An arginine on a loop marked one edge of this otherwise mostly helical site on ATP synthase subunit delta from Mucispirillum. The binder was a 76-residue minibinder that met it with two helices. All structures and binding outcomes here were computed, not measured in the lab.

Target sequence: MSNNTIARRYAGAFFSYINQNHASSAAKIWEEFSALASLCSTSSDFANVIKNPTISNDEKLAIFSALKKSGRISDELYKFIAVLIEKKRLTLFADIEKSVQQFIMEAENKVEAEAVFAEAANDAVKKELVKRLEHLTGKTIVLKDKIDPSVIGGVKVKLGSRLYDATIKGQLDKLKASLI

Starting binder: DDDDDDDDDDLEEELRRRYRRNFSFLKKLAIKLVKEMRRLQGKGGDDDDDEEAVEEEFDKEADRLLRKYLRKKRKR

Predicted complex (target, then binder):
């Protein structure tokens, strides 16, 4: 069982719990979680506290208790971290946060689309592509564009983990027609 | 609780001082993390208030852990 699978299970449980029981504070809790996770990347001392087995559970908890007391993290996030410490899964902290961000994107009815163009597309073309993908999928599109000169005659679009090259061609043909 | 318990408080305070030294690194890290979290959350100002609040909370937790330790380690 991979650490990504374990992290996804903790993330799913926490995400579901907060949305079912603390919906009005959920956005704040996710902001707090994201901010803490970014500090794992920028502070080697914090990363060491998370990873180091010689630092006791009570010592780890004291750090997060101070964050809670100062108002930097909510009680719900503190309680979740306490569970991770007790279950010896705190080393997955950053992976769990990453998985929560994926659940947030899904719940906001968002999907990331990667569009690979043969040459740089102007903003009007990109906006129309987003509009067509939103119509096709019923979801909000977060577009990332990429240039690959080997792409012949159009654009390739990847939605999430799926490739939609052939299934999108008709909408792209309409896009080209609408620009004339 | 300070004045009339000085003999017992002297021993307990020495043990608290030792325990707080062991926590010194973690307390400094906690202060830094609180300040960085505040910056990321878009609040400015009162760094001194954050530091004092963290020090009080950390000293409270150190005292709690010390009392827990002393109950487990009875002297024979």
């Amino acid at each position: 069982m991979s650490n990504n699978t374990i992290a996804r299970r903790y993330a799913g449980a926490f995400f579901s719990y907060i949305n079912q029981n603390h919906a009005s504070s959920a956005a704040k809790i996710w902001e707090e979680f994201s901010a803490l996770a970014s500090l794992c990347s920028t502070s080697s001392d914090f990363a060491n506290v998370i990873k180091n087995p010689t630092i006791s559970n009570d010592e780890k908890l004291a750090i997060f208790s101070a964050l809670k007391k100062s108002g930097r993290i909510s009680d719900e996030l503190y309680k979740f971290i306490a569970v991770l410490i007790e279950k010896k899964r705190l080393t997955l902290f950053a992976d769990i946060e990453k998985s929560v961000q994926q659940f947030i994107m899904e719940a906001e009815n968002k999907v990331e689309a990667e569009a690979v163009f043969a040459e740089a597309a102007n903003d009007a073309v990109k906006k129309e592509l987003v509009k067509r993908l939103e119509h096709l999928t019923g979801k909000t599109i977060v577009l990332k564009d990429k240039i690959d000169p080997s792409v012949i005659g159009g654009v390739k679009v990847k939605l999430g983990s799926r490739l939609y090259d052939a299934t999108i061609k008709g909408q792209l043909d309409k896009l080209k027609a609408s620009l004339i | 609780d300070d004045d009339d318990d000085d003999d017992d408080d002297d021993l307990e305070e020495e043990l608290r001082r030792r325990y707080r030294r062991n926590f010194s690194f973690l307390k400094k890290l906690a202060i830094k993390l609180v300040k960085e979290m505040r910056r990321l959350q878009g609040k400015g100002g009162d760094d001194d208030d954050d530091e004092e609040a963290v020090e009080e909370e950390f000293d409270k937790e150190a005292d709690r852990l010390l009392r827990k330790y002393l109950r487990k380690k009875r002297k024979r």

Each variant was built on and compared with the reference, the best design up to that point. Mutations always refer to the binder.

## F25Y and A30Y

The F25Y/A30Y variant was predicted to be a far worse binder than the reference. On helix 1, F25 had rested against target D45, while A30 grazed target I63 and A66. No reliable pose emerged. A tyrosine may have been too large to replace the alanine, though neither mutation was tested alone.

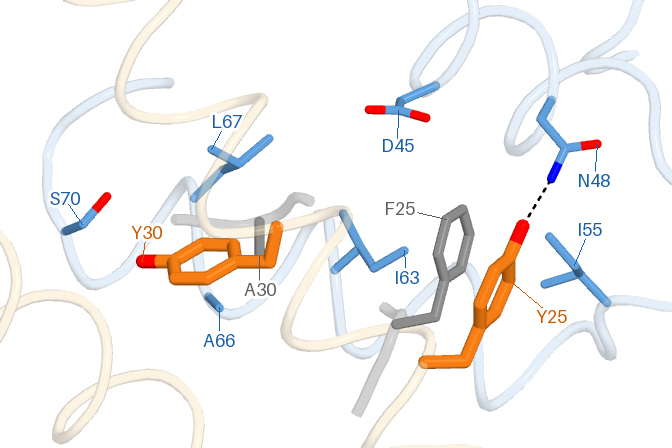
A30Y and F25Y near target D45, I63 and A66, with old side chains gray, new ones orange and target residues blue. Throughout, dashed lines are the polar contacts of just the one model drawn; some don't hold up in repeat predictions, and the text doesn't count them.

## F58H and K68R

With F58H and K68R in place, the modelled binder badly underperformed the reference and could not be placed with confidence. On helix 2, F58 had covered target A62, I63 and A66, and K68 had formed a salt bridge with target D58. Arginine kept the charge, so the polar histidine on a nonpolar patch was the likelier cause.

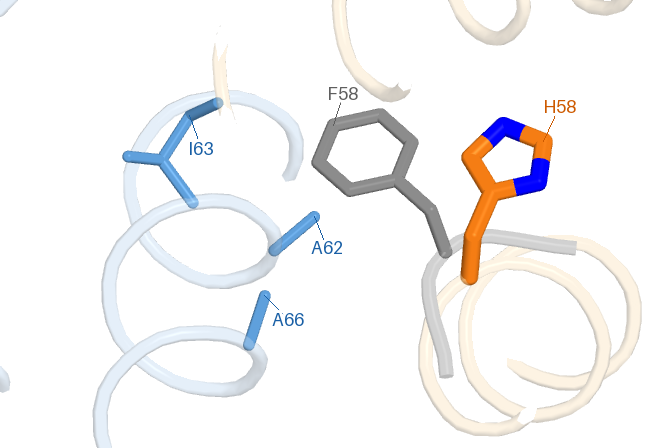
F58H with target A62, I63 and A66.

## F25M and L33I

The F25M/L33I change was computed to be roughly neutral for binding. M25 lost the contact with target D45. I33 kept target F46 and traded L39 for D45 and L67, suggesting that either aliphatic shape could serve here. The reference stayed.

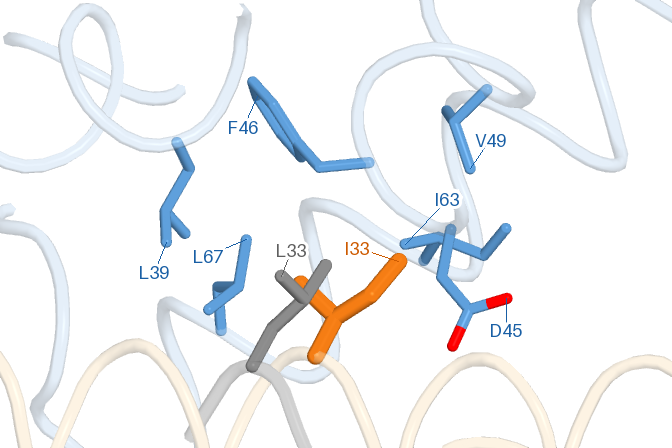
L33I among target L39, D45, F46 and L67.

## L40I and L65V

When L40I and L65V went into the binder, predicted affinity held about level. I40 kept target A35 and L39 and added S38, while the shorter V65 still reached target D58. These conservative mutations preserved the packing but were not kept.

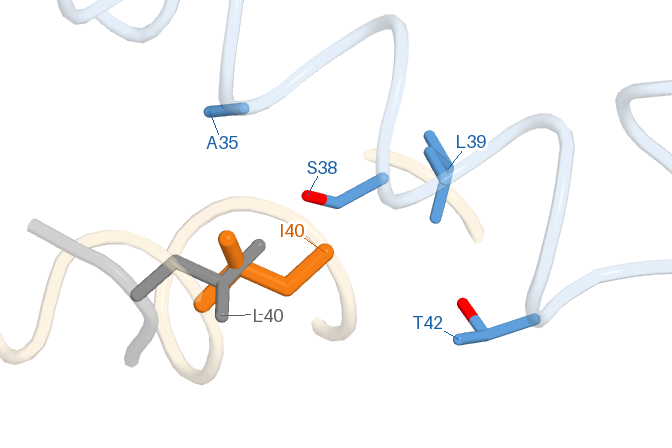
L40I beside target A35, S38 and L39.

## L29K and M37Q

Predicted binding after L29K and M37Q deteriorated sharply, leaving no dependable pose. L29 had lain against target D45, F46, V49 and I63, and M37 against target A35, L36, L39 and R72. Both sites were largely hydrophobic, so burying a charge or an amide was probably costly.

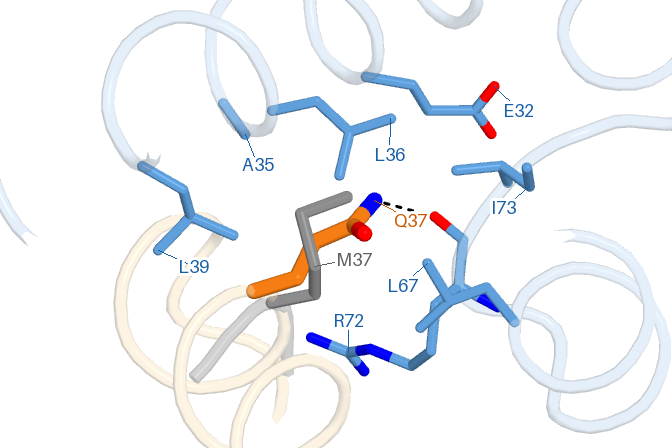
M37Q with target A35, L36, L39 and R72.

## V54F and F58Y

The V54F/F58Y variant was a much poorer binder than the reference in the prediction. V54 had only brushed target A66, beside the patch covered by F58, and the variant found no convincing placement. Crowding by F54, an unsatisfied hydroxyl on Y58, or both could have been responsible.

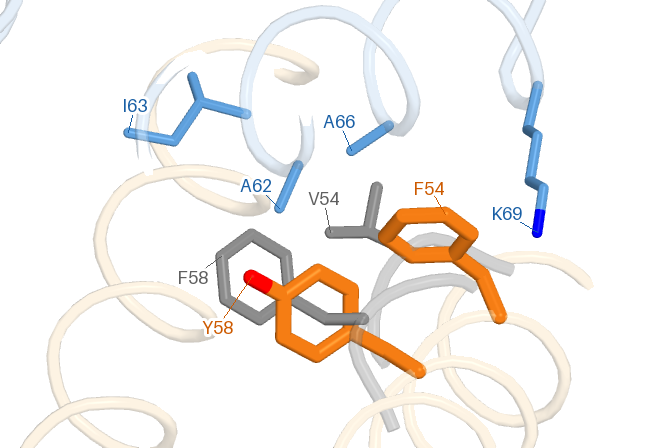
F58Y and V54F facing target A62, I63 and A66.

## E36Q and E61V

With E36Q and E61V in place, the binder was predicted to outperform the reference. Q36 lay against target L39 as the glutamate had. E61 had hardly reached target A62 and S65, whereas V61 settled onto A62. Shedding two negative charges near acidic target residues may have helped, as may the new nonpolar contact. This variant became the reference.

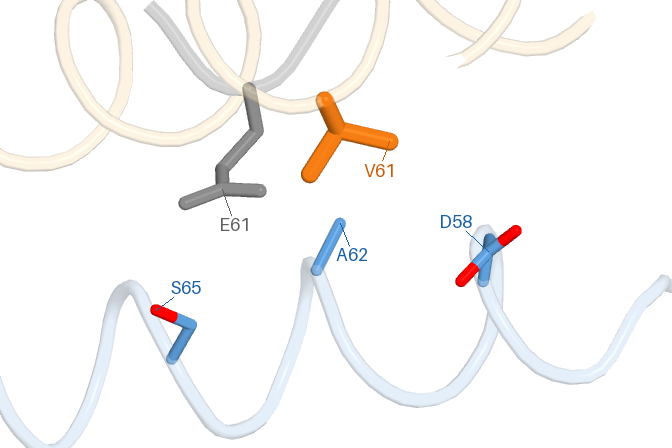
E61V near target D58, A62 and S65.

## F25Y and K43E

The F25Y/K43E change was about neutral for modelled binding. In the binder's loop, K43 had sat near the like-charged target K28, while E43 formed a salt bridge with target R72. Y25 left target D45 and just reached N48. Binder L26, L29 and L33 each lost some packing, perhaps offsetting the better charge pairing. Neither mutation was kept.

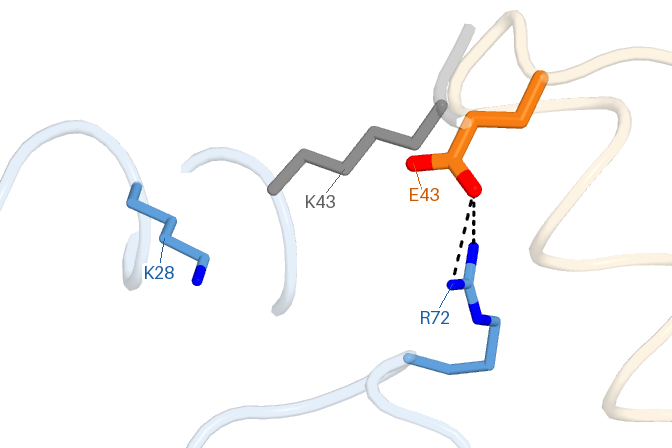
K43E with target K28 and R72.

## F25Y and K73L

With F25Y and K73L, expected affinity held close to the reference, which stayed. Y25 exchanged packing on target D45 for a hydrogen bond to N48, and position 73 had no lasting target contact either way. Having now been tolerated twice, F25Y left A30Y as the likelier culprit in the first variant.

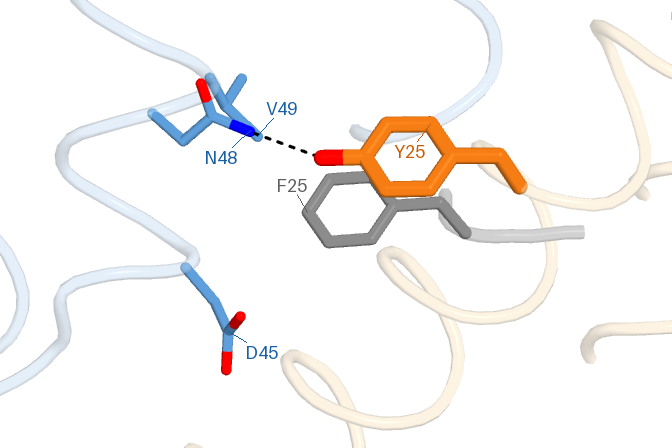
F25Y beside target D45, N48 and V49.

## A30T and V54A

Computed binding after A30T and V54A improved. T30 skimmed target I63 and A66 as the alanine had, and A54 kept the valine's contact with A66. Elsewhere, binder Q36 gained a hydrogen bond to target S43 and binder D50 met target S70, while F25, L26 and L29 lost some packing. The pair may have let the helices reseat, and this variant became the reference.

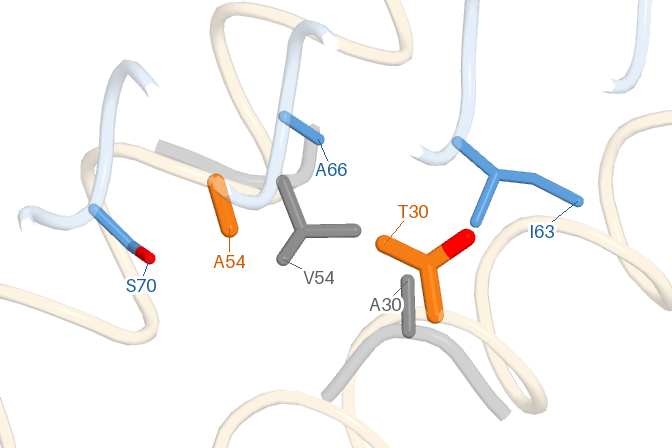
V54A and A30T with target I63, A66 and S70.

## D9N and T30A

The D9N/T30A variant was predicted to bind worse than the reference. Position 9 made no persistent target contact. A30 sat more closely on target I63, but hydrogen bonds from binder N22 to target E59 and from Q36 to target S43 disappeared. This suggested that threonine supported the pose, although D9N could not be excluded.

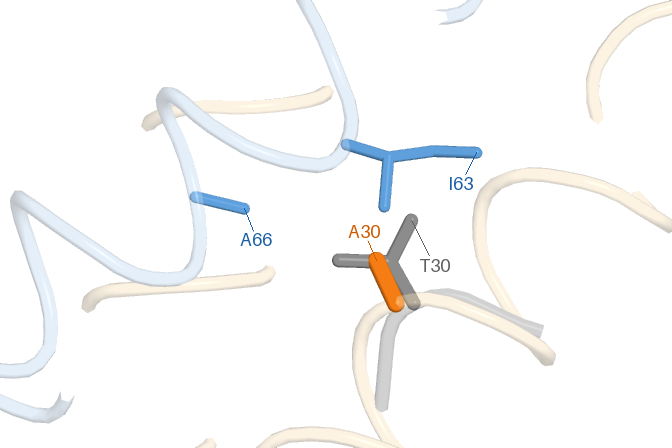
T30A next to target I63 and A66.

## R38W and D50E

With R38W and D50E in place, the binder underperformed the reference in the model. W38 leaned on target R72, which R38 had scarcely touched. E50 kept the salt bridge to R72 but lost the aspartate's contact with target S70. The shorter acid may have fitted better, though the tryptophan's bulk could also have mattered.

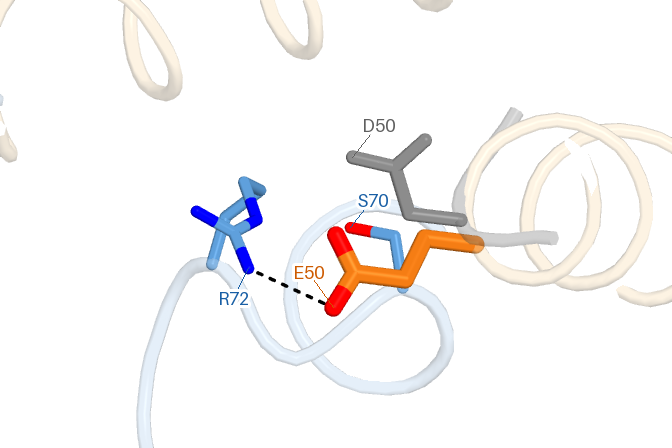
D50E with target S70 and R72.

## T30F and L65V

The T30F/L65V change was predicted to hurt binding severely. F30 pressed on target A66 and L67 in place of the threonine's light touch, V65 lost target D58, and binder D50 lost target S70 and R72. Since L65V had been tolerated earlier, the ring probably forced the interface out of position.

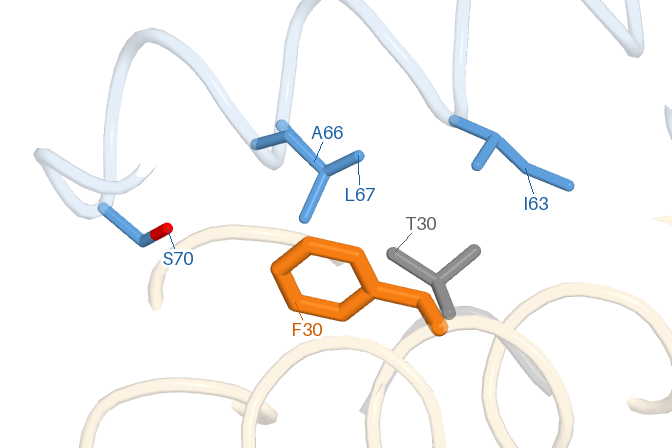
T30F among target I63, A66, L67 and S70.

## T30S and A54F

When T30S and A54F went in, predicted affinity fell steeply. S30 still grazed target I63 and A66, and F54 took the alanine's place on A66. Binder D50 again lost target S70 and R72, and N22 lost target E59. Both variants carrying F54 fared badly, consistent with too little room for a ring.

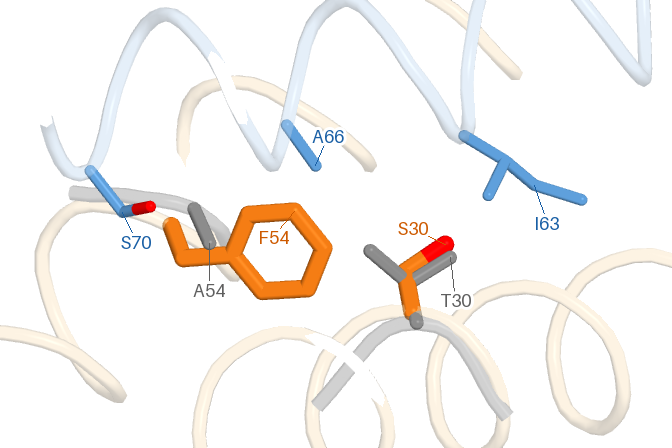
A54F and T30S facing target I63, A66 and S70.

## G44Q and G45Y

Modelled binding after G44Q and G45Y remained comparable. Neither loop glycine had held a target contact; Q44 made none and Y45 only brushed target R72. These positions seemed peripheral, and the reference stayed.

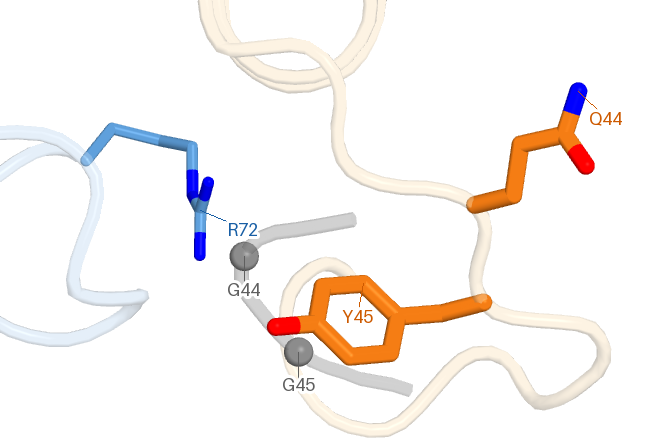
G45Y and G44Q near target R72, with the old binder laid onto the new pose.

## The resulting design

The best design carried A30T, E36Q, V54A and E61V. It was predicted to bind far better than the start, with a confidently modelled interface.

Final binder: DDDDDDDDDDLEEELRRRYRRNFSFLKKLTIKLVKQMRRLQGKGGDDDDDEEAAEEEFDKVADRLLRKYLRKKRKR

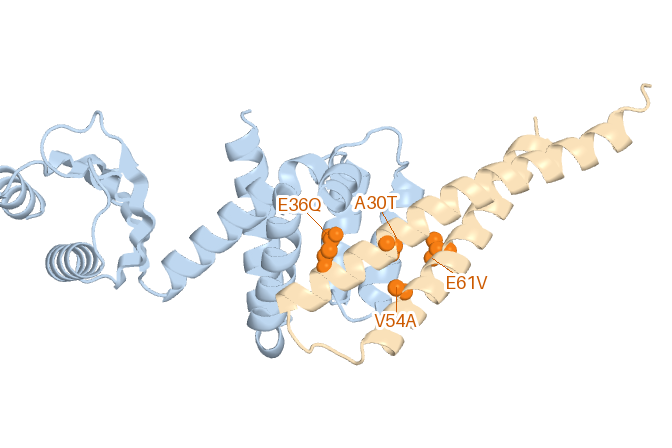
The final complex, with the target pale blue, the binder pale orange and mutated side chains as orange spheres.

The predictions favored a hydrophobic core: binder L29 and L33 on target V49 and F46, M37 and L40 around target A35 and L39, and F58 with V61 on the target's A62/I63 patch. Small side chains suited binder positions 30 and 54 opposite target A66, with threonine and alanine the best pair tried.

Polar contacts ringed this core. Binder Q41 and D50 engaged target R72, while N22, Q36, E57 and K68 paired with target E59, S43, S65 and D58, respectively. Binder position 25 and the loop were tolerant.

Because mutations came in pairs, individual effects remained inferences, but the predictions argued against aromatic rings at binder positions 30 and 54, and against polar replacements at 29, 37 and 58.